# Fitting a nanobody to the loops of a DUF3892 protein

How does a binder grip a surface made largely of loops? This site on a DUF3892 domain-containing protein from Halorubrum combines acidic side chains, aromatic rings and a glycine-rich stretch that offers little but backbone. Polar groups buried there need hydrogen-bond partners to replace water, while the rings offer nonpolar packing.

Target sequence: MPNPDYVITEVSYDNDHSRITHVKRAVYDDSENTFGSESVTSRQTVVNSIESGDEYYTVPPDGNGGYTWGDSVDVVNINGEKFIRTDGNRVRGDNLGELPEF

Starting nanobody: QVQLQESGGGLVQAGGSLRLSCTYSGQTYGILAIGWFRQAPGKERETVATIFSLGGRTQYADAVKGRFTISRDNAKDTVYLEMNSLKPEDTAVYYCASSTFGSREDEYDNWGQGTQVTVSS

In silico complex, binder last:
């Protein structure tokens, strides 16, 4: 079962749709099994958070007013440039799957 | 694995009130929704109310809106169903269930044993 530190609910991309600028994230509280308040968080903050050991999962809408567990988010480093992805591919671009955009 | 235990069922006269409790224990992380369901004799099980992990949002079946309230007390690891203005049609076995996948009824993966609610006219 997923037990992350944070969940990502929404994503904001740049105009070329190649780079995430911000996400909406919430703290996941496993002791109370609840999500905290959402906050708009920069891409760089997410990268730093993951590299410091925080675990992130995406939570896309389930089509019924709730959410479903998506995938864990990793940082992929290609020639010193960092990308955030859920698919494990070493591709030069961010990809958090199919989340709502803001 | 999460374990669910319902309590609070019983016999009540029409117009009365009951509060059902669903206490959960064991591995509780990863739950995305907790719901109350009911099944009357000869009928299919139906969703009554849902409370979601994100934002504490709730949903209700049309038949119970305005009469039933789902709530959560995380300090007690308990979800409640407060049932007011009870009608004979509310007679059923009530189940609580949790989901780690999504909130559609077929996605609930842990179920309590049920508690009987009987509403006499």
């Amino acid at each position: 079962m997923p037990n992350p530190d944070y969940v990502i609910t929404e994503v904001s991309y740049d105009n070329d749709h190649s780079r995430i600028t911000h996400v909406k994230r919430a703290v996941y509280d496993d002791s109370e099994n609840t999500f905290g308040s959402e906050s708009v968080t920069s891409r760089q903050t997410v990268v730093n958070s993951i590299e410091s050991g925080d675990e992130y999962y995406t939570v896309p809408p389930d089509g019924n007013g709730g959410y479903t567990w998506g995938d864990s988010v990793d940082v992929v480093n290609i020639n010193g440039e960092k990308f955030i992805r859920t698919d494990g591919n070493r591709v030069r671009g961010d990809n958090l799957g199919e989340l709502p955009e803001f | 694995q999460v374990q669910l235990q319902e309590s609070g069922g019983g016999l009540v006269q029409a117009g009365g009130s009951l509060r059902l409790s669903c206490t959960y224990s064991g591995q509780t992380y990863g739950i995305l929704a907790i719901g109350w369901f009911r099944q009357a004799p000869g009928k299919e099980r139906e969703t009554v109310a849902t409370i979601f992990s994100l934002g504490g949002r709730t949903q209700y079946a049309d038949a119970v809106k305005g009469r039933f309230t789902i709530s959560r007390d995380n300090a007690k690891d308990t979800v409640y169903l407060e049932m007011n203005s009870l009608k004979p049609e509310d007679t059923a076995v009530y189940y609580c269930a949790s989901s780690t996948f999504g909130s559609r009824e077929d996605e609930y993966d842990n179920w309590g044993q049920g508690t009987q609610v009987t509403v006499s006219s």

All structures and effects described here came from computational prediction and may not reflect real binding. Residues are numbered sequentially along each chain, without an antibody numbering scheme.

At the start, the binder's CDR1 loop lay against the target's N-terminus, Tyr28 and Trp69. CDR2 met target Phe35 and Gly65 to Tyr67, while CDR3 reached Asp62 and Asn64. Each candidate was made from, and compared with, the best design so far, called the baseline.

## Threonine 28 to leucine and arginine 104 to tyrosine

Swapping threonine 28 to leucine and arginine 104 to tyrosine made predicted binding stronger. In CDR3, Arg104 had hydrogen-bonded to the backbone of target Asp62 and packed against Asn64. Tyr104 bonded to the Gly63 backbone instead and rested on both Gly63 and Asn64, plausibly because a flat ring suits a stretch with so few side chains. Binder position 28, in CDR1, only grazed the target before and after.

Elsewhere, binder Ser53 traded backbone bonds with target Asn33 and Phe35 for a bond to the Asn33 side chain, and framework Arg72 gained one to the target's Glu32 backbone. Neither swap could be credited alone, and both entered the baseline.

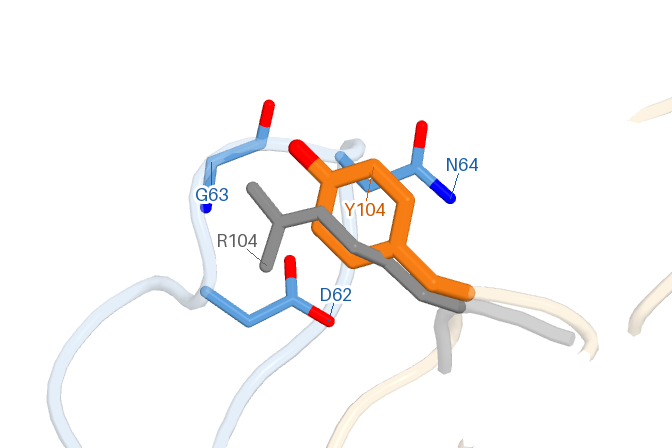
Arginine 104 to tyrosine, with the old side chain in gray, the new one in orange, and target Asp62, Gly63 and Asn64 in blue. Throughout, dashed lines are the polar contacts of just the one model drawn; some don't hold up in repeat predictions, and the text doesn't count them.

## Tyrosine 104 to serine

Changing tyrosine 104 to serine was predicted to reduce affinity sharply relative to the baseline. No reliable binding pose emerged. Serine retained a hydroxyl but probably lacked the reach and surface to cover target Gly63 and Asn64. Tyrosine stayed.

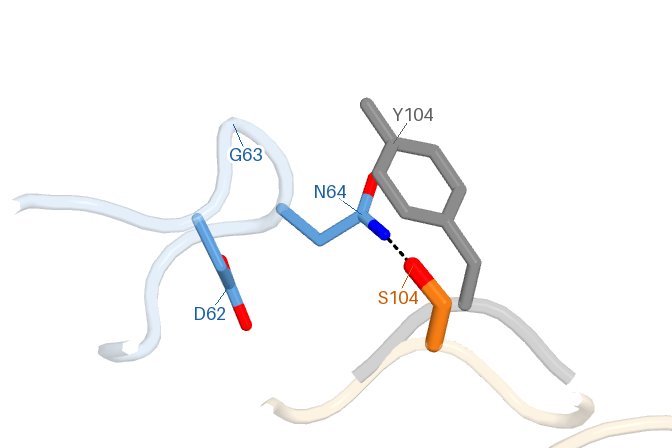
Tyrosine 104 to serine, beside target Asp62, Gly63 and Asn64.

## Glycine 102 to asparagine

Glycine 102 to asparagine raised the prospect of a large affinity loss. Gly102, in CDR3, had only brushed target Asp62, Tyr67 and Thr68, yet this candidate could not be placed with confidence and was dropped. A glycine with little contact can still matter, by leaving room or allowing an unusual backbone bend.

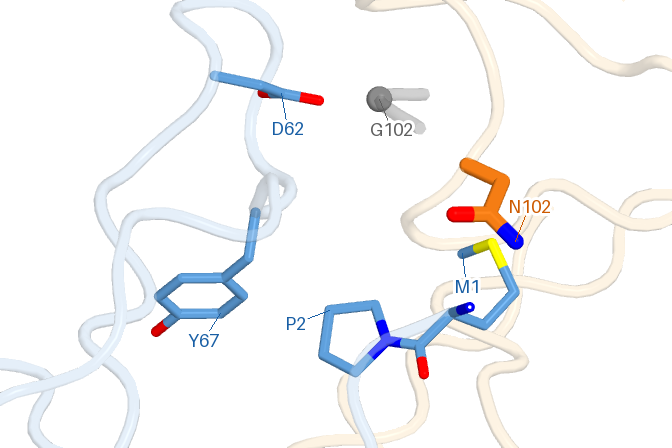
Glycine 102 to asparagine, laid onto the baseline pose near target Met1, Pro2, Asp62 and Tyr67.

## Serine 53 to lysine and glycine 55 to lysine

Swapping serine 53 to lysine and glycine 55 to lysine made modelled binding much weaker, leaving no dependable pose. In CDR2, Ser53 had bonded to target Asn33 and packed on Phe35, which Gly55 skimmed. Lysines might seem suited to an acidic target, but here they put long, charged chains beside an aromatic ring. Neither was kept.

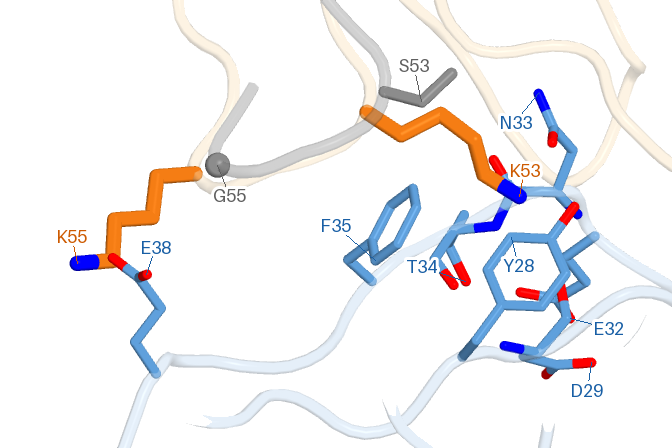
Serine 53 to lysine and glycine 55 to lysine, laid onto the baseline pose near target Glu32, Asn33, Phe35 and Glu38.

## Glycine 102 to leucine

Against the baseline, glycine 102 to leucine was predicted to lower affinity greatly. The pose again became uncertain, and glycine remained. Since polar and nonpolar replacements fared alike beside target Asp62 and Tyr67, space or backbone shape seemed more important than polarity.

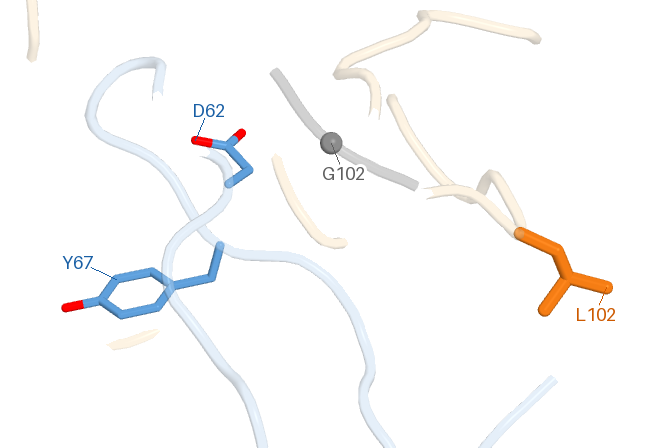
Glycine 102 to leucine, laid onto the baseline pose beside target Asp62 and Tyr67.

## Leucine 32 to phenylalanine and tyrosine 104 to leucine

Leucine 32 to phenylalanine, with tyrosine 104 to leucine, was flagged for a possible steep drop in affinity. Binder Leu32, in CDR1, had nestled against target Phe35, Thr68 and Trp69, where a rigid ring might not fit. Leu104 had no side-chain group able to bond to the target's Gly63 backbone. Either swap could explain why no convincing pose was found, and both were discarded.

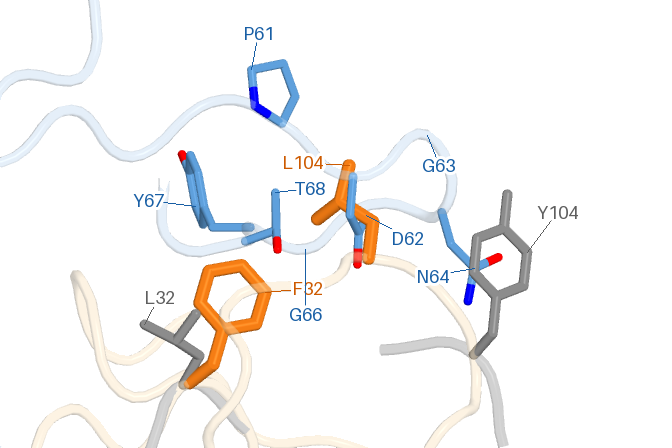
Leucine 32 to phenylalanine and tyrosine 104 to leucine, laid onto the baseline pose near target Gly63, Asn64, Tyr67 and Thr68.

## Arginine 57 to leucine

Swapping arginine 57 to leucine made computed binding far weaker, with no trustworthy pose. From CDR2, Arg57 had hydrogen-bonded to the backbone of target Gly65. Leucine is shorter and its side chain cannot donate such a bond, which suggested that this polar link helped anchor the binder. Arginine was retained.

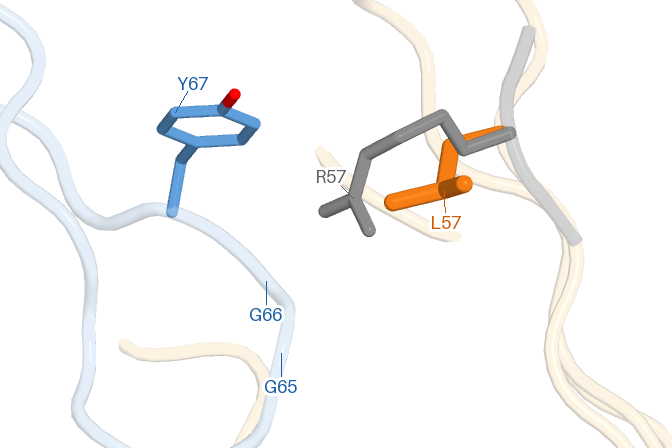
Arginine 57 to leucine, laid onto the baseline pose beside target Gly65, Gly66 and Tyr67.

## Leucine 32 to tyrosine and phenylalanine 52 to methionine

Changing leucine 32 to tyrosine and phenylalanine 52 to methionine was expected to cut affinity well below the baseline. The complex could not be modelled reliably. Binder Phe52, in CDR2, had lain over target Gly65 and Gly66, and flexible methionine offered no flat face to replace it. Tyr32 may also have crowded target Phe35 and Trp69. The effects were inseparable, and the baseline stood.

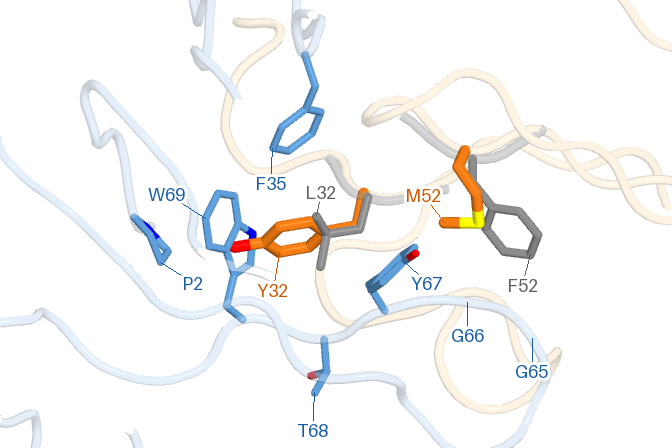
Leucine 32 to tyrosine and phenylalanine 52 to methionine, laid onto the baseline pose near target Phe35, Gly65, Gly66 and Trp69.

## Tyrosine 29 to tryptophan and leucine 54 to tyrosine

Tyrosine 29 to tryptophan, with leucine 54 to tyrosine, pointed to a possible affinity loss. In CDR1, Trp29 kept the packing on target Met1, Asn3 and Asp30 but exchanged Tyr28 for Pro2. In CDR2, Tyr54 still met target Phe35 and Tyr67, giving up Thr9 while gaining a hydrogen bond to Glu38. Binder Ser53 also recovered its backbone bonds. These contacts did not readily explain the decline, a reminder that added hydrogen bonds need not help. The pair was set aside.

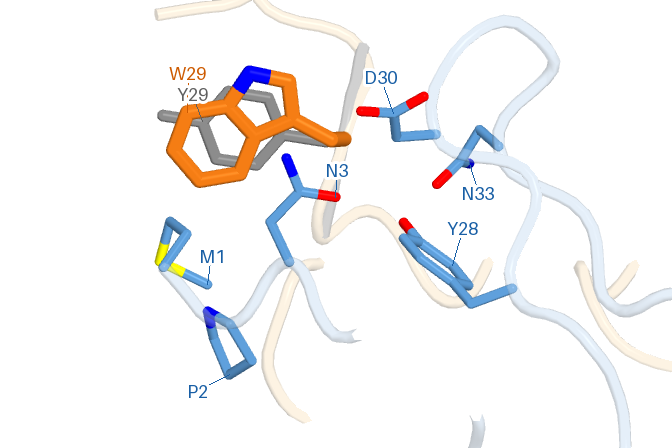
Tyrosine 29 to tryptophan, among target Met1, Pro2, Asn3, Tyr28 and Asp30.

## Isoleucine 31 to serine and threonine 100 to valine

Swapping isoleucine 31 to serine and threonine 100 to valine made predicted binding much weaker, and no firm pose remained. Ile31, in CDR1, had bonded to target Asn33 through its backbone, while Thr100, in CDR3, had packed on target Met1. Both contacts seemed possible for the replacements, so the cause was unclear and may have involved loop shape. Neither swap was adopted.

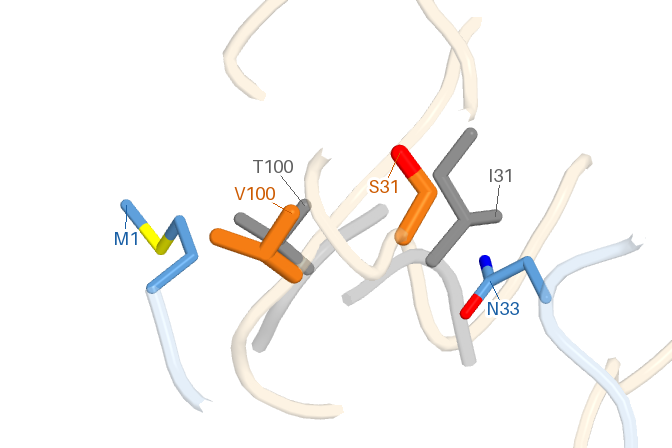
Isoleucine 31 to serine and threonine 100 to valine, with target Asn33 and Met1.

## Serine 53 to proline

Compared with the baseline, serine 53 to proline was predicted to enhance affinity greatly. Pro53 gave up the hydrogen bond to target Asn33 but kept the packing on Phe35. Binder Leu54 gained contact with target Val59, and framework Asn74 with target Thr34. Proline's ring packs well on aromatic faces and restricts the backbone, so it may have held CDR2 in a fitting shape. This candidate became the baseline.

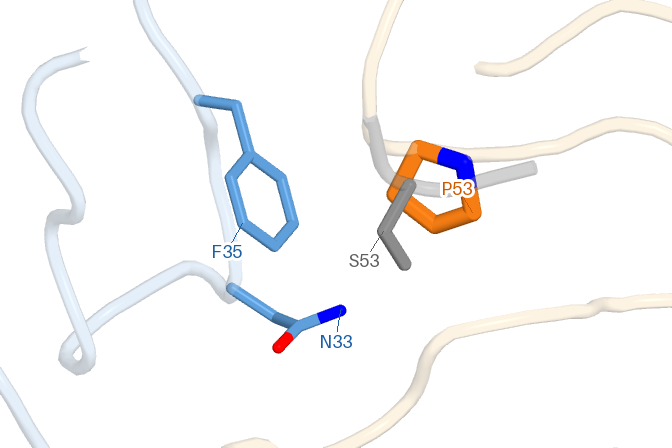
Serine 53 to proline, beside target Asn33 and Phe35.

## Tyrosine 29 to threonine and tyrosine 104 to histidine

Tyrosine 29 to threonine, with tyrosine 104 to histidine, was flagged for a potentially large affinity loss. Thr29 only skimmed the patch around target Met1, Tyr28 and Asp30 that tyrosine had covered. His104 still packed on target Asn64 but lost Gly63 and its hydrogen bond. Binder Pro53 also shifted from target Phe35 toward Asn33 and Thr34. Smaller side chains had apparently loosened two separate parts of the interface, and both tyrosines stayed.

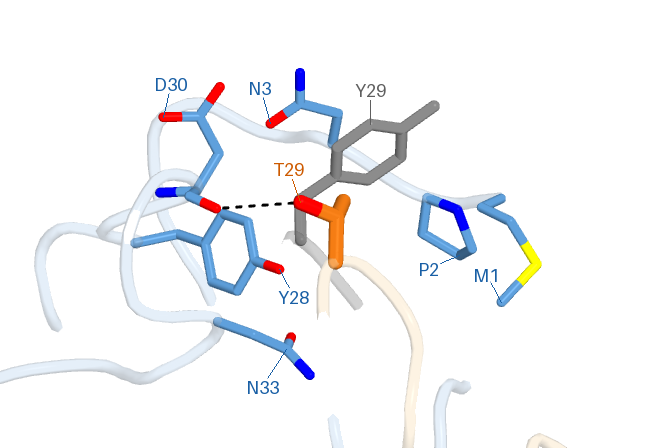
Tyrosine 29 to threonine, among target Met1, Asn3, Tyr28 and Asp30.

## Glycine 102 to alanine and tyrosine 104 to proline

Swapping glycine 102 to alanine and tyrosine 104 to proline made modelled binding far weaker. No credible pose was obtained. Alanine added a methyl group near target Asp62 and Tyr67, while proline removed the aromatic cover from Gly63 and Asn64 and constrained CDR3. Because this discarded candidate changed both, it left open whether alanine alone would fit.

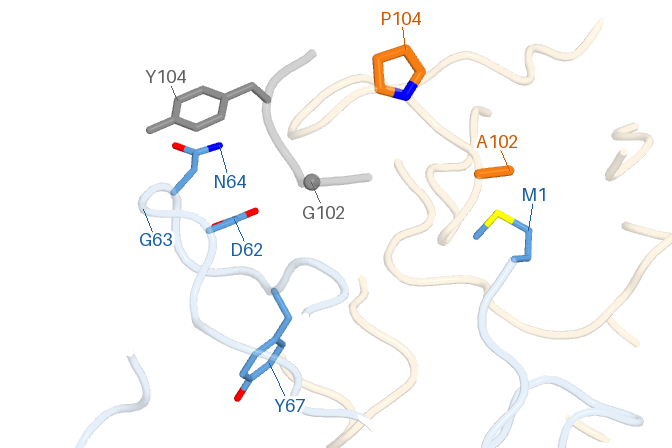
Glycine 102 to alanine and tyrosine 104 to proline, laid onto the baseline pose near target Asp62, Gly63, Asn64 and Tyr67.

## Proline 53 to serine and tyrosine 104 to glycine

Changing proline 53 to serine and tyrosine 104 to glycine was predicted to reduce affinity markedly from the baseline. Restoring serine beside target Phe35 undid an earlier gain, but the previous baseline had held its pose with that serine. This candidate differed from it only at position 104 and had no reliable pose, implicating the lost tyrosine against target Gly63 and Asn64. It was dropped.

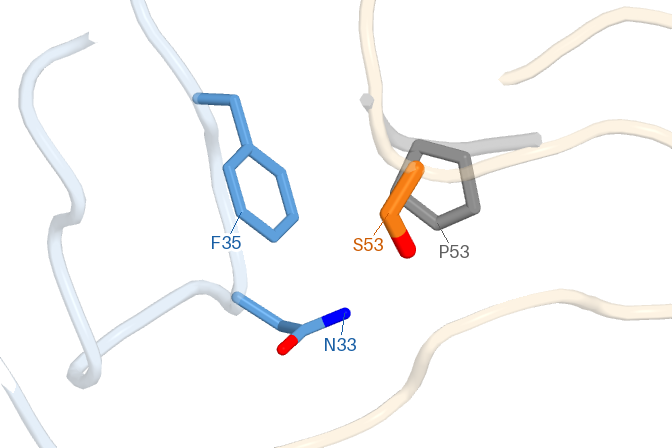
Proline 53 to serine, laid onto the baseline pose beside target Asn33 and Phe35.

## Proline 53 to valine and glycine 102 to arginine

Proline 53 to valine, with glycine 102 to arginine, signalled a possible major loss of affinity. Valine offered a nonpolar surface to target Phe35 without proline's backbone restraint. Arginine brought a charge complementary to target Asp62, but also great bulk where smaller replacements had already fared poorly. With no settled pose to separate these effects, neither swap was kept.

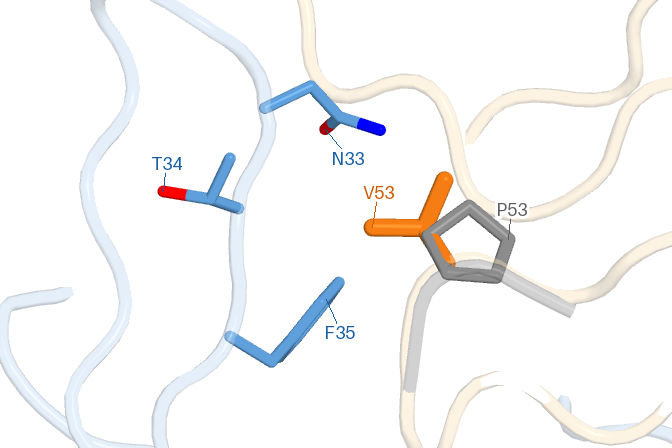
Proline 53 to valine, laid onto the baseline pose near target Asn33, Thr34 and Phe35.

## Tyrosine 29 to phenylalanine

Swapping tyrosine 29 to phenylalanine made computed binding much weaker. Removing just the hydroxyl left the pose uncertain. Binder Tyr29 had packed on target Met1, Asn3, Tyr28 and Asp30 without an identified hydrogen bond, so its contacts did not explain such sensitivity. Tyrosine was retained.

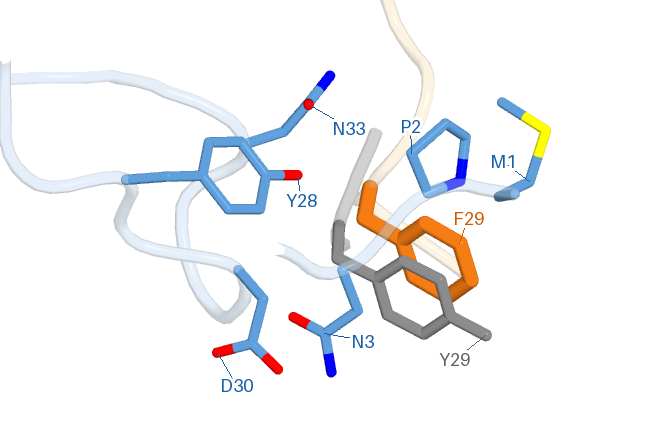
Tyrosine 29 to phenylalanine, laid onto the baseline pose among target Met1, Asn3, Tyr28 and Asp30.

## Isoleucine 31 to asparagine and proline 53 to tyrosine

Relative to the baseline, isoleucine 31 to asparagine with proline 53 to tyrosine was expected to reduce affinity severely. The binder could not be positioned with confidence. Asn31 could in principle have kept the backbone bond to target Asn33, while Tyr53 put a much larger ring beside target Phe35 and freed the CDR2 backbone. Crowding or altered loop shape was plausible, and both swaps were discarded.

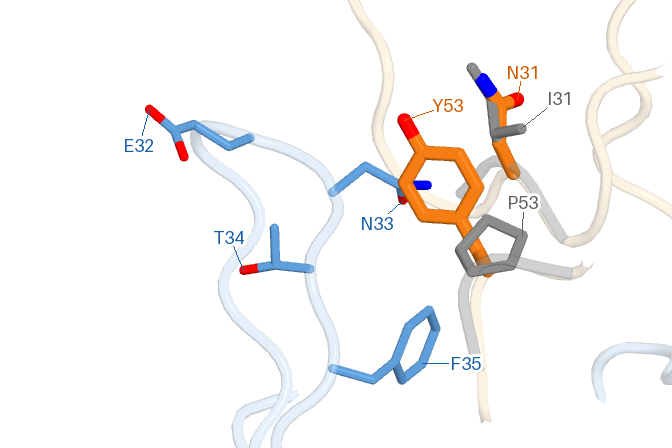
Isoleucine 31 to asparagine and proline 53 to tyrosine, laid onto the baseline pose near target Glu32, Asn33, Thr34 and Phe35.

## Phenylalanine 101 to glycine and glutamate 107 to aspartate

Phenylalanine 101 to glycine, with glutamate 107 to aspartate, was flagged for a possible affinity gain. In CDR3, Phe101 had bonded to target Thr68 through its backbone, whereas Gly101 only brushed Tyr67 and Thr68. However, binder Gly102 gained a backbone-to-backbone bond with target Tyr67, and binder Leu32 picked up packing on target Phe35. A second glycine may have let the loop settle against the target. Asp107, like glutamate, remained near the like charge of target Asp62. Neither swap was tested alone, and both were carried forward.

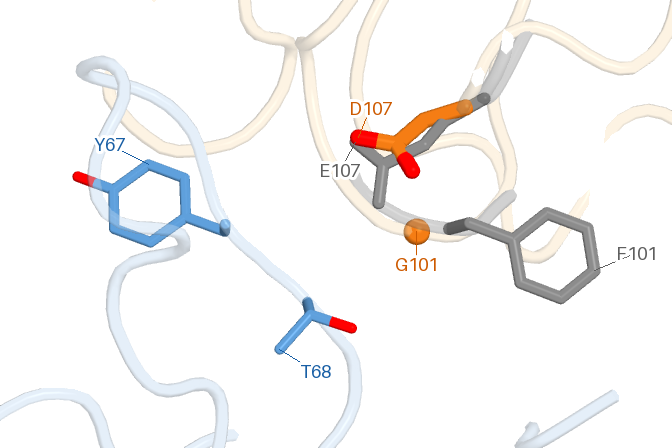
Phenylalanine 101 to glycine and glutamate 107 to aspartate, with target Tyr67 and Thr68.

## What the predictions favored at this site

That last candidate was the best overall, with a confidently modelled interface and far stronger predicted binding than the start. It carried the new residues Leu28, Pro53, Gly101, Tyr104 and Asp107.

Final nanobody: QVQLQESGGGLVQAGGSLRLSCTYSGQLYGILAIGWFRQAPGKERETVATIFPLGGRTQYADAVKGRFTISRDNAKDTVYLEMNSLKPEDTAVYYCASSTGGSYEDDYDNWGQGTQVTVSS

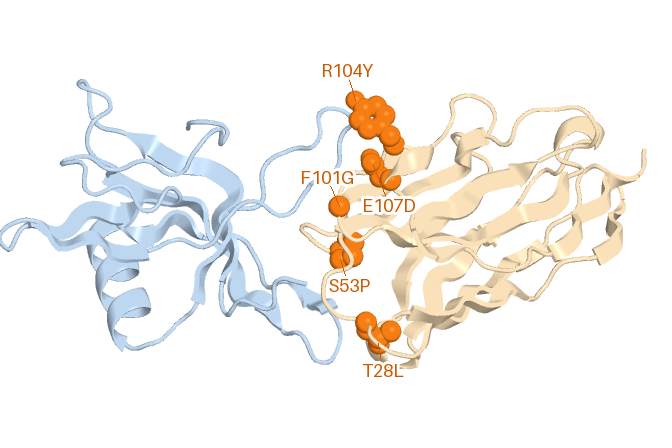
The final complex, with the target in pale blue, the binder in pale orange, and side chains that differ from the start as orange spheres.

Along the target's glycine-rich loop, the predictions favored flat rings and hydrogen bonds to backbone. Binder Tyr104 met target Gly63 and Asn64, Phe52 covered Gly65 and Gly66, and Arg57 bonded to Gly65. Binder Ser103, never varied, bonded to target Asp62 and Asn64, while position 102 favored glycine beside target Tyr67.

Around target Phe35, they favored compact nonpolar side chains: binder Pro53, supported by Leu32 and Leu54, although those leucines were varied only in paired swaps. At the target's N-terminus, they favored tyrosine at binder position 29, even over phenylalanine.

The predictions argued against adding bulk at binder position 102, shrinking the side chain at 104, removing the hydrogen-bond donor at 57, or placing lysines together at 53 and 55. Overall, this target appeared to want loops shaped to lie close against it, with aromatic cover and polar groups that met its exposed backbone.